Fitting a nanobody to the side of a four-helix bundle

The target, a four-helix bundle protein, posed a problem of mixed chemistry. Its helices presented aromatic and aliphatic side chains among lysines, glutamates and small hydroxyl groups. A binder had to cover the nonpolar surface while giving each polar group either a partner or access to water.

Target sequence: MQNEKEKFKKDFIKRLISFSLRTLDFCKIDTKDRRLWVVINQLIRSATSIGANVVEAKSSSSRRDYIKFFEIALKSANETKYWLILIKELVSDKNKAEELLAEVDEISKIIGSSVLTLKGKK

Starting nanobody (VHH) sequence: QLQLVESGGGLVQAGGSMRLSCAASGFTYIKYMGWHRQAPGKQRELVAKIYRGDTEYDDSVKGRFTISRDNTKNTVYLQMNSLKVEDTAVYYCAATEMNLFSSGTYWGQGTQVTVSS

A model of the two together, with the target as the first chain:
């Protein structure tokens, strides 16, 4: 029987995968605006990088490297917020962009708090 | 500094309604917010908690109490309808801060709810 904290960890990985997939689905924007293509490419890279770095941390060989992967995930989450803010101004489906923004904001808070705990800053 | 500030308690007649509010400040990430209560001579018990829209209620309050959360204000509310004398208690706001490696539950100072017949 898993305690609540272990369930939270397992669910968090699933949450990151879901966020990546929802972002990819959102990025199925059919447009001729080349500037939107640049933002879409950056959003895809940063959004999928969050989960990738959290998963890669499991294979790290030192505590320093372990923490570094979470720090990269955090930076990727914050970058994703920026790209979502930009793309929201360029698309008609602002509600979907706002949903993704709310989710990545929460994700970034969880990762950020976790980095502080790993560094002994609670 | 981490802080939970409750408001809205007081005296109400049986059958009446009351709304409690609790504002949280200083937290990085709050997973659960909720309400517990402690009647005189009893242990503190869960009344309601909320996470991402998922709610949990004690059986004694289902259908009468509604919990809601405004994440933009980091505020949780408890709408209490059809109040009974047995609902009389000190109501405590609770917030569970959680991350991948640690968790902790924080409590407000409590607000008295008194239901008279």
């Amino acid at each position: 029987m898993q305690n609540e904290k272990e369930k939270f960890k397992k669910d968090f990985i699933k949450r990151l995968i879901s966020f990546s997939l929802r972002t990819l689905d959102f990025c199925k924007i059919d447009t001729k605006d080349r500037r939107l293509w640049v933002v879409i490419n950056q959003l895809i890279r940063s959004a999928t990088s969050i989960g990738a770095n959290v998963v890669e941390a499991k294979s790290s060989s030192s505590r320093r490297d372990y923490i570094k992967f979470f720090e990269i995930a955090l930076k990727s989450a914050n970058e994703t917020k920026y790209w979502l803010i930009l793309i929201k101004e360029l698309v008609s489906d602002k509600n979907k962009a706002e949903e993704l923004l709310a989710e990545v904001d929460e994700i970034s808070k969880i990762i950020g708090s976790s980095v502080l705990t790993l560094k002994g800053k609670k | 500094q981490l802080q939970l500030v409750e408001s809205g308690g007081g005296l109400v007649q049986a059958g009446g309604s009351m709304r409690l509010s609790c504002a949280a400040s200083g937290f990085t990430y709050i997973k659960y917010m909720g309400w517990h209560r402690q009647a005189p001579g009893k242990q503190r018990e869960l009344v309601a908690k909320i996470y991402r829209g998922d709610t949990e209620y004690d059986d004694s309050v289902k259908g009468r109490f509604t919990i809601s959360r405004d994440n933009t204000k980091n505020t949780v509310y408890l709408q209490m309808n059809s109040l009974k004398v047995e609902d009389t208690a000190v109501y405590y706001c609770a917030a569970t801060e959680m991350n991948l490696f640690s968790s902790g539950t924080y409590w407000g100072q409590g607000t008295q709810v008194t239901v008279s017949s």

Nothing was measured experimentally; all structures and binding effects were computational predictions. Residues were numbered sequentially along each chain, with no antibody numbering scheme. A script made each design by introducing substitutions into the reference, meaning the best design so far, initially the starting nanobody.

1. Y29K+Y32D replaced two tyrosines in the binder's CDR1 loop. Y29 had rested against target F8, E106 and I110 and hydrogen-bonded to E106, while Y32 had hydrogen-bonded to target E4. Carrying these substitutions, the binder was predicted to bind far worse than the reference. No reliable bound arrangement emerged. Plausibly, lysine suited the nonpolar patch poorly and aspartate repelled target E4, but the effects could not be separated.

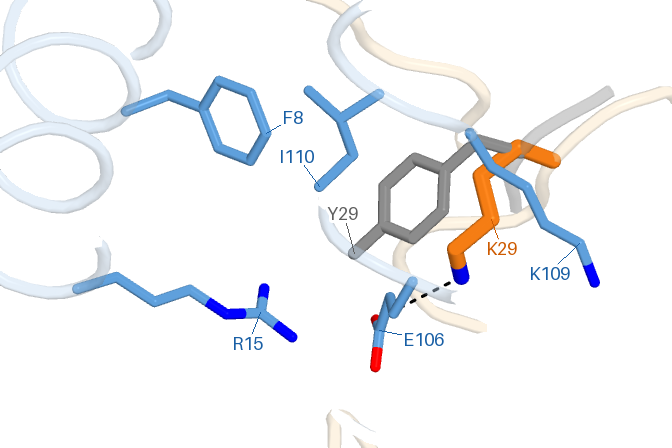
Y29K is shown with the old side chain in gray, the new one in orange, and target F8, E106 and I110 among the residues in blue. The close-ups each come from a single predicted structure, whose polar contacts are dashed; the text goes by what most predictions agree on, which may be fewer bonds.

2. R52F+F101L+S102F altered CDR2 and CDR3. R52 had formed salt bridges with target E103 and E106, F101 had lain against target K9, Y66, F70, S114 and L118, and S102 had grazed target K5 and T117. Honestly, this mutant looked like a large step backward in the predictions. Its contacts were uncertain, though losing both the charge pairing and a well-surrounded aromatic ring was a likely cost.

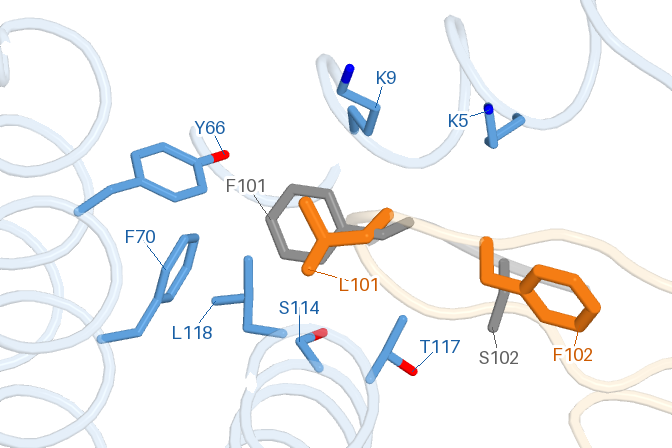
F101L and S102F are shown with target K5, Y66, F70, T117 and L118.

3. Y29L+M98Y+S102Y removed a ring from CDR1 and added two to CDR3. Y29 and M98 had both touched target F8, M98 had also met target E4, and S102 had sat at the rim. The variant probably bound worse than the reference, according to the calculation. It could not be placed with confidence, so crowding by the new tyrosines remained only a possibility.

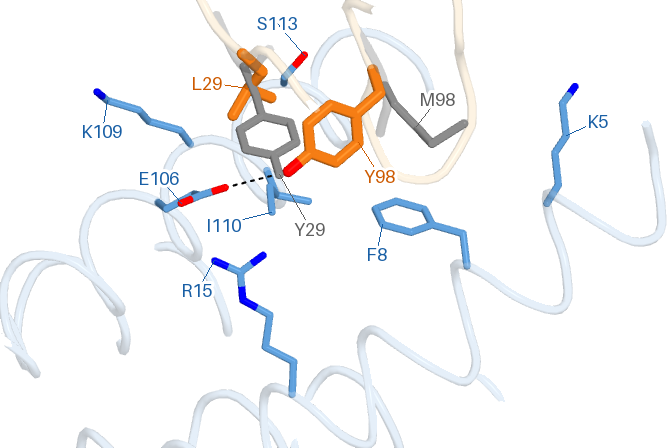
Y29L and M98Y are shown with target K5, F8, E106 and I110.

4. T28G+Y32K changed CDR1, where T28 had leaned on target S113 and Y32 had hydrogen-bonded to target E4. Under this variant, interaction with the target was expected to be essentially unaffected, and the reference stayed. G28 just brushed target S113 and K122, while K32 formed a salt bridge with target E4. One polar link had apparently stood in for another, and the threonine seemed to contribute little.

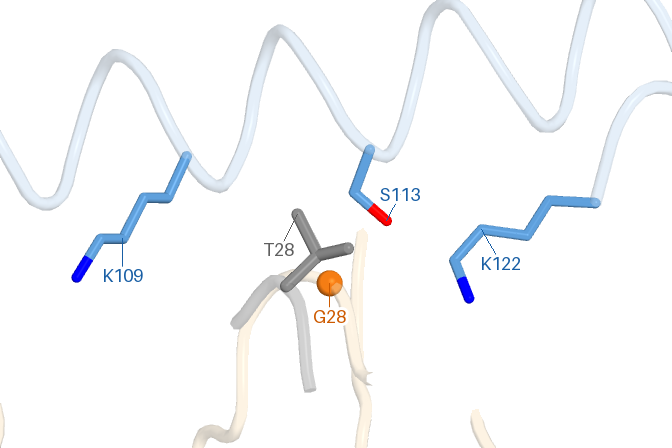
T28G is shown with target K109, S113 and K122.

5. N99G+L100W+G104K reworked CDR3. N99 had hydrogen-bonded to target S113 and T117, L100 had nestled among target F8, K9, F12, F70, I110 and S114, and G104 had made no lasting contact. Prediction placed this design far below the reference. No dependable complex resulted. Glycine could not supply asparagine's side-chain hydrogen bonds and may have loosened the loop, but no single substitution could be blamed.

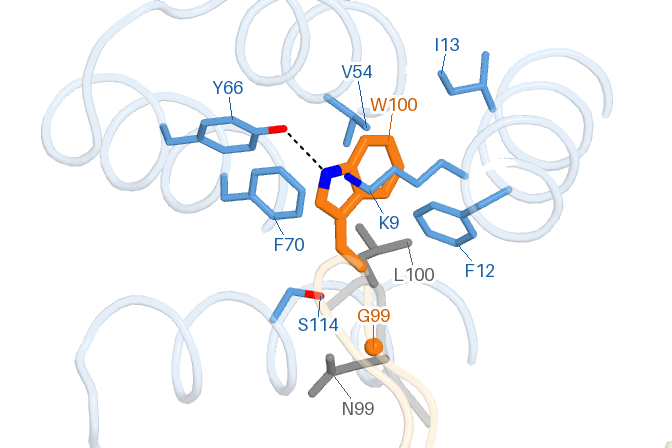
L100W and N99G are shown with target K9, F12, F70 and S114.

6. Y29D+Y32N+L100S put small polar residues in CDR1 and CDR3. Y29 and L100 had both covered target F8 and I110, and Y32 had bonded to target E4. With these substitutions, the binder was predicted to bind far worse than the reference. Its position was unresolved. It had probably lost nonpolar burial, and D29 may have faced repulsion from target E106.

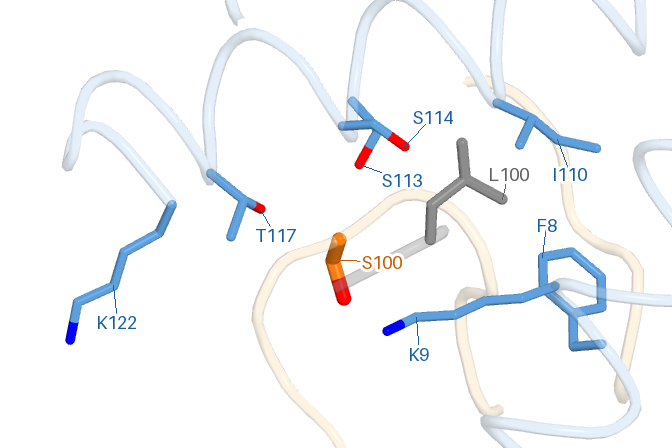
L100S, overlaid on the reference's pose, is shown with target F8, K9, I110 and S114.

7. Y29A+K31V+S102A shortened three side chains. Y29 had contacted target F8, E106 and I110, its CDR1 neighbor K31 had paired with target E4 and touched F8, and S102 had skimmed the surface. In the predictions, this mutant looked like a wash and was not kept. A29 met target K109 and I110, V31 stayed against target F8, and A102 remained peripheral. Binder T28 lost target S113, and binder L100 lost target F8 and I110. Binder K49, however, gained a salt bridge to target E4, which may have helped offset the losses.

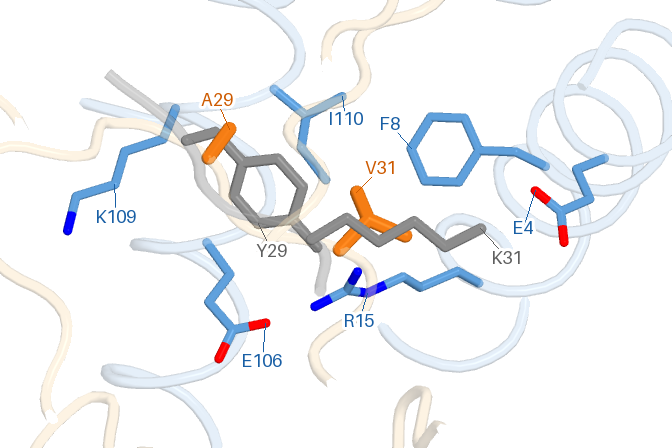
Y29A and K31V are shown with target E4, F8, K109 and I110.

8. Y29R+L100F+F101R changed residues that had covered much of the nonpolar surface: Y29 at target F8 and I110, L100 at target F12 and F70, and F101 at target Y66 and L118. The variant was computed to bind far worse than the reference. No trustworthy contacts could be read. Placing charged arginines against nonpolar groups was a plausible penalty, since stripping water from a charge is costly.

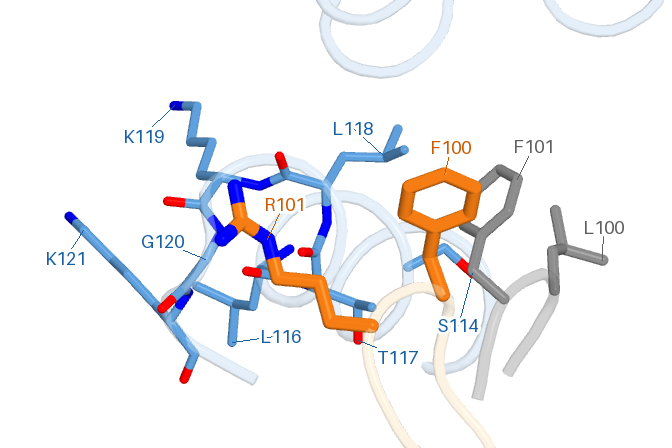
L100F and F101R, overlaid on the reference's pose, are shown with target S114, T117 and L118.

9. Y29G+S102H removed the side chain lying on target F8, E106 and I110 and enlarged the one beside target K5 and T117. Under this variant, interaction was predicted to be strongly disfavored. The binding geometry was unclear. Because alanines at both positions had been tolerated in design 7, glycine's flexibility or histidine's bulk seemed a likelier cause than loss of the tyrosine ring alone.

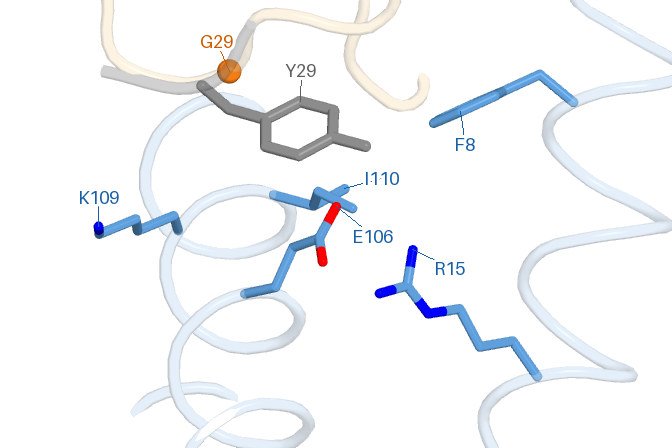
Y29G is shown with target F8, E106 and I110.

10. T28E+R52G+L100V touched all three loops. T28 had contacted target S113, R52 had paired with target E103 and E106, and L100 had sat among the target's phenylalanines. The calculation placed this design below the reference. E28 kept its contact, but G52 made no steady one. V100 retained target K9, F12, F70 and S114 while losing F8 and I110. The missing salt bridges and thinner packing could each have contributed.

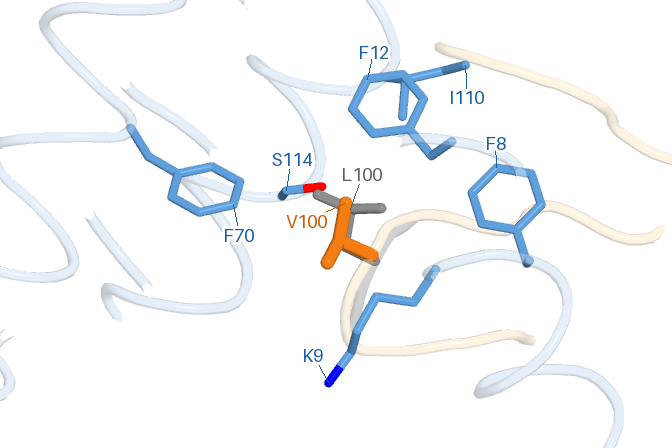
L100V is shown with target F8, F12, F70 and I110.

11. Y29F+K31N+N99T altered three polar contacts: Y29's hydrogen bond to target E106, K31's salt bridge to target E4, and N99's hydrogen bonds to target S113 and T117. Carrying these substitutions, the binder was expected to bind worse than the reference. F29 lay against target K109, I110 and S113, and N31 scarcely reached target F8. T99 still touched target S113 and S114 but made no hydrogen bonds. These losses apparently outweighed new contacts from binder K49 to target E4 and from binder Y51 to target F8.

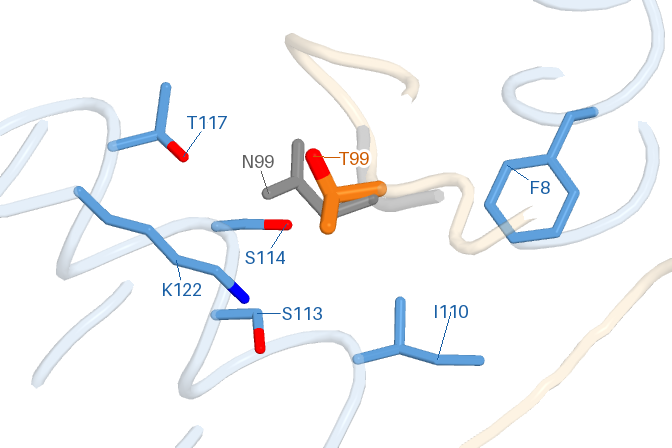
N99T is shown with target S113, S114 and T117.

12. K31I+R52E+L100Y removed one positive charge, reversed another and enlarged the CDR3 leucine. K31 had paired with target E4, R52 with target E103 and E106, and L100 had pressed against target F12 and F70. As modelled, the mutant looked like a long step backward. It found no convincing placement. E52 may have been repelled by the target glutamates, and the new tyrosine's hydroxyl may have lacked a partner.

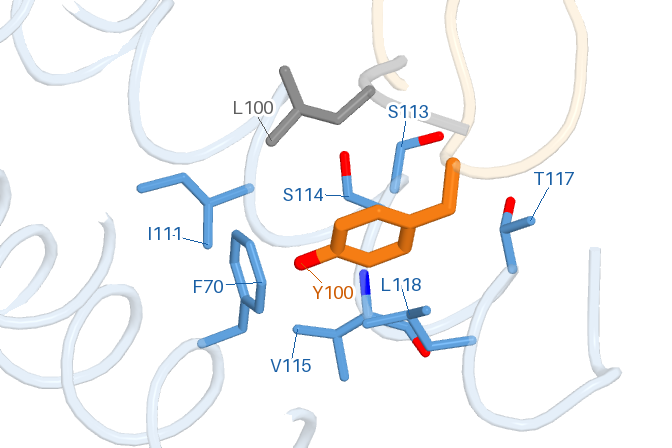
L100Y, overlaid on the reference's pose, is shown with target F70, S114 and L118.

13. R52E+N99Y+L100D replaced the arginine bridging target E103 and E106, the asparagine bonded to target S113 and T117, and the leucine beside target F12 and F70. By prediction, this variant bound far worse than the reference. Its contacts could not be established. Likely costs included charge repulsion, lost hydrogen bonds and a carboxylate in largely nonpolar surroundings.

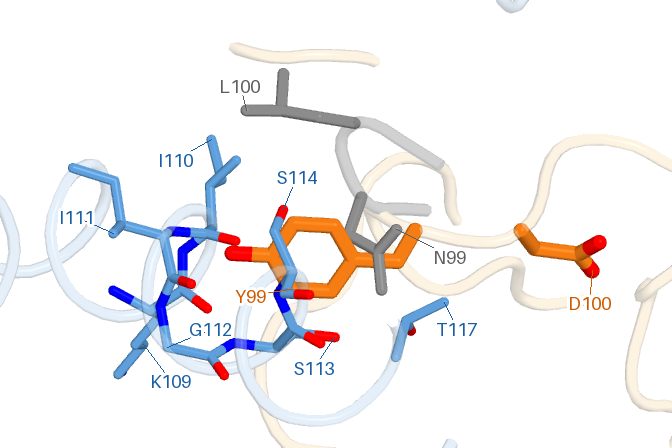
L100D and N99Y, overlaid on the reference's pose, are shown with target I110, S113, S114 and T117.

14. R52Y+N99G+L100W changed the same positions, where R52 had engaged the target glutamates, N99 the target hydroxyls and L100 the target phenylalanines. Under this variant, interaction was expected to be heavily disfavored. No credible complex was obtained. The result echoed design 5, which shared N99G+L100W, but neither design separated the effect of the glycine from that of the tryptophan.

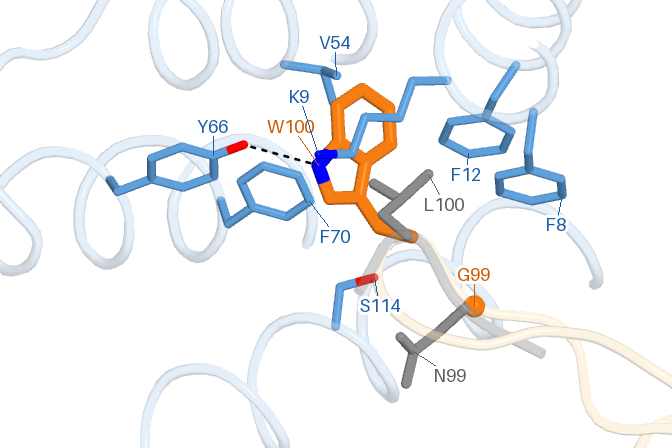
L100W and N99G are shown with target F8, F12, V54 and F70.

15. Y29F+K31Y changed two CDR1 residues that had both touched target F8. Y29 had also hydrogen-bonded to target E106, and K31 had formed a salt bridge with target E4. Prediction placed this design above the reference, and it became the new reference. F29 kept the packing against target F8, E106 and I110, and Y31 lay on target F8. Binder Y51 gained a hydrogen bond to target R15, while binder T28 left target S113. Aromatic packing around target F8 may have been worth more than the exposed polar links it replaced. Y29F had also appeared in design 11, so it was no guarantee of a gain.

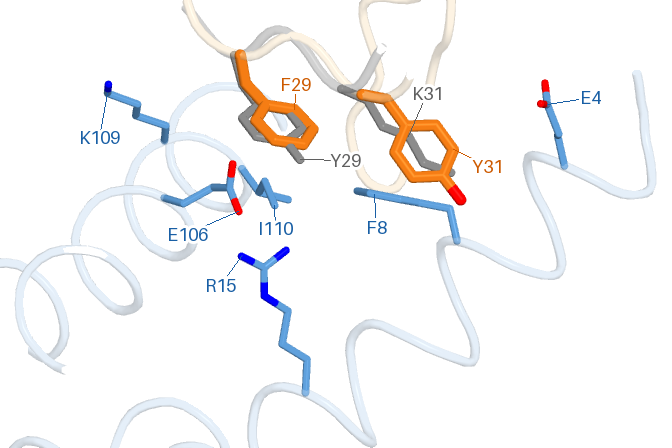
Y29F and K31Y are shown with target E4, F8, E106 and I110.

16. G53E+E56Y+L100W was added to the reference carrying Y29F+K31Y. G53 and E56 in CDR2 had made no lasting contact, while L100 had touched target F8, K9, F12, F70 and S114. Carrying these substitutions, the binder was predicted to bind better, and it became the reference. W100 gave up target F8 but reached target I13, V54 and K58, keeping K9, F12, F70 and its own backbone hydrogen bond to S114. Binder Y31 gained hydrogen bonds to target D11 and the F8 backbone, and binder Y32 to target K7. Binder R52 lost its bridge to target E106, and binder F101 lost target F70. Since E53 and Y56 made no steady contact, the broad tryptophan ring was the likeliest contributor, although it was never tested alone. Unlike designs 5 and 14, this one retained binder N99.

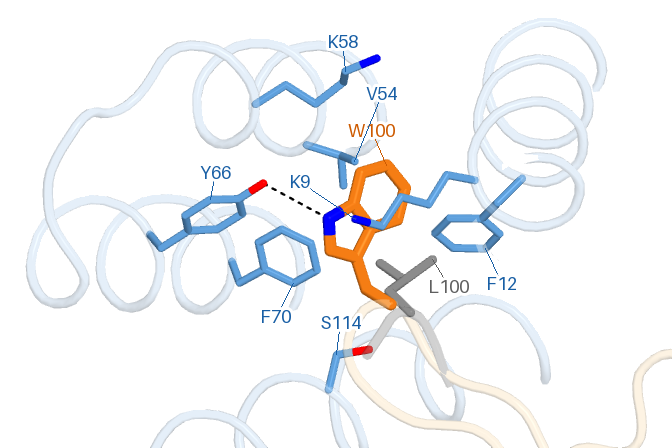
L100W is shown with target K9, F12, V54, K58 and F70.

Design 16 was the best overall, carrying Y29F+K31Y+G53E+E56Y+L100W. It was predicted to bind far better than the starting nanobody, with a confidently modelled interface.

Final sequence: QLQLVESGGGLVQAGGSMRLSCAASGFTFIYYMGWHRQAPGKQRELVAKIYREDTYYDDSVKGRFTISRDNTKNTVYLQMNSLKVEDTAVYYCAATEMNWFSSGTYWGQGTQVTVSS

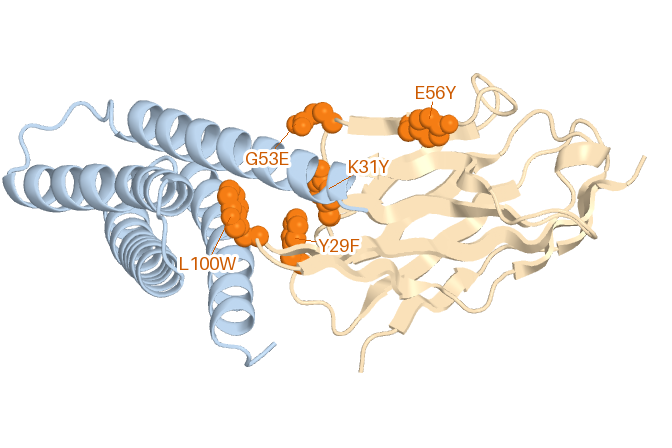
The whole final complex is shown with the target in pale blue, the binder in pale orange, and side chains that differ from the start as orange spheres.

For this target, the predictions favored a binder anchored through CDR3. Asparagine at 99 hydrogen-bonded to target S113 and T117, tryptophan at 100 spread across target F12, I13, V54 and F70, and phenylalanine at 101 covered target Y66 and L118. In CDR1, they favored aromatic residues at 29 and 31 around target F8, with the tyrosine at 31 also bonding to target D11. In CDR2, they favored keeping arginine at 52 near target E103. Binder positions 28 and 32 appeared more forgiving.

The predictions disfavored designs that replaced binder N99, R52 or F101, shrank position 100, put a charge or glycine at 29, or added a ring at 102. Phenylalanine and tyrosine at 100 also appeared only in poorer designs. Because substitutions always came in groups, each of these lessons was an inference. Together they pointed to broad aromatic coverage of the target's nonpolar surface, with the neighboring asparagine and arginine left in place.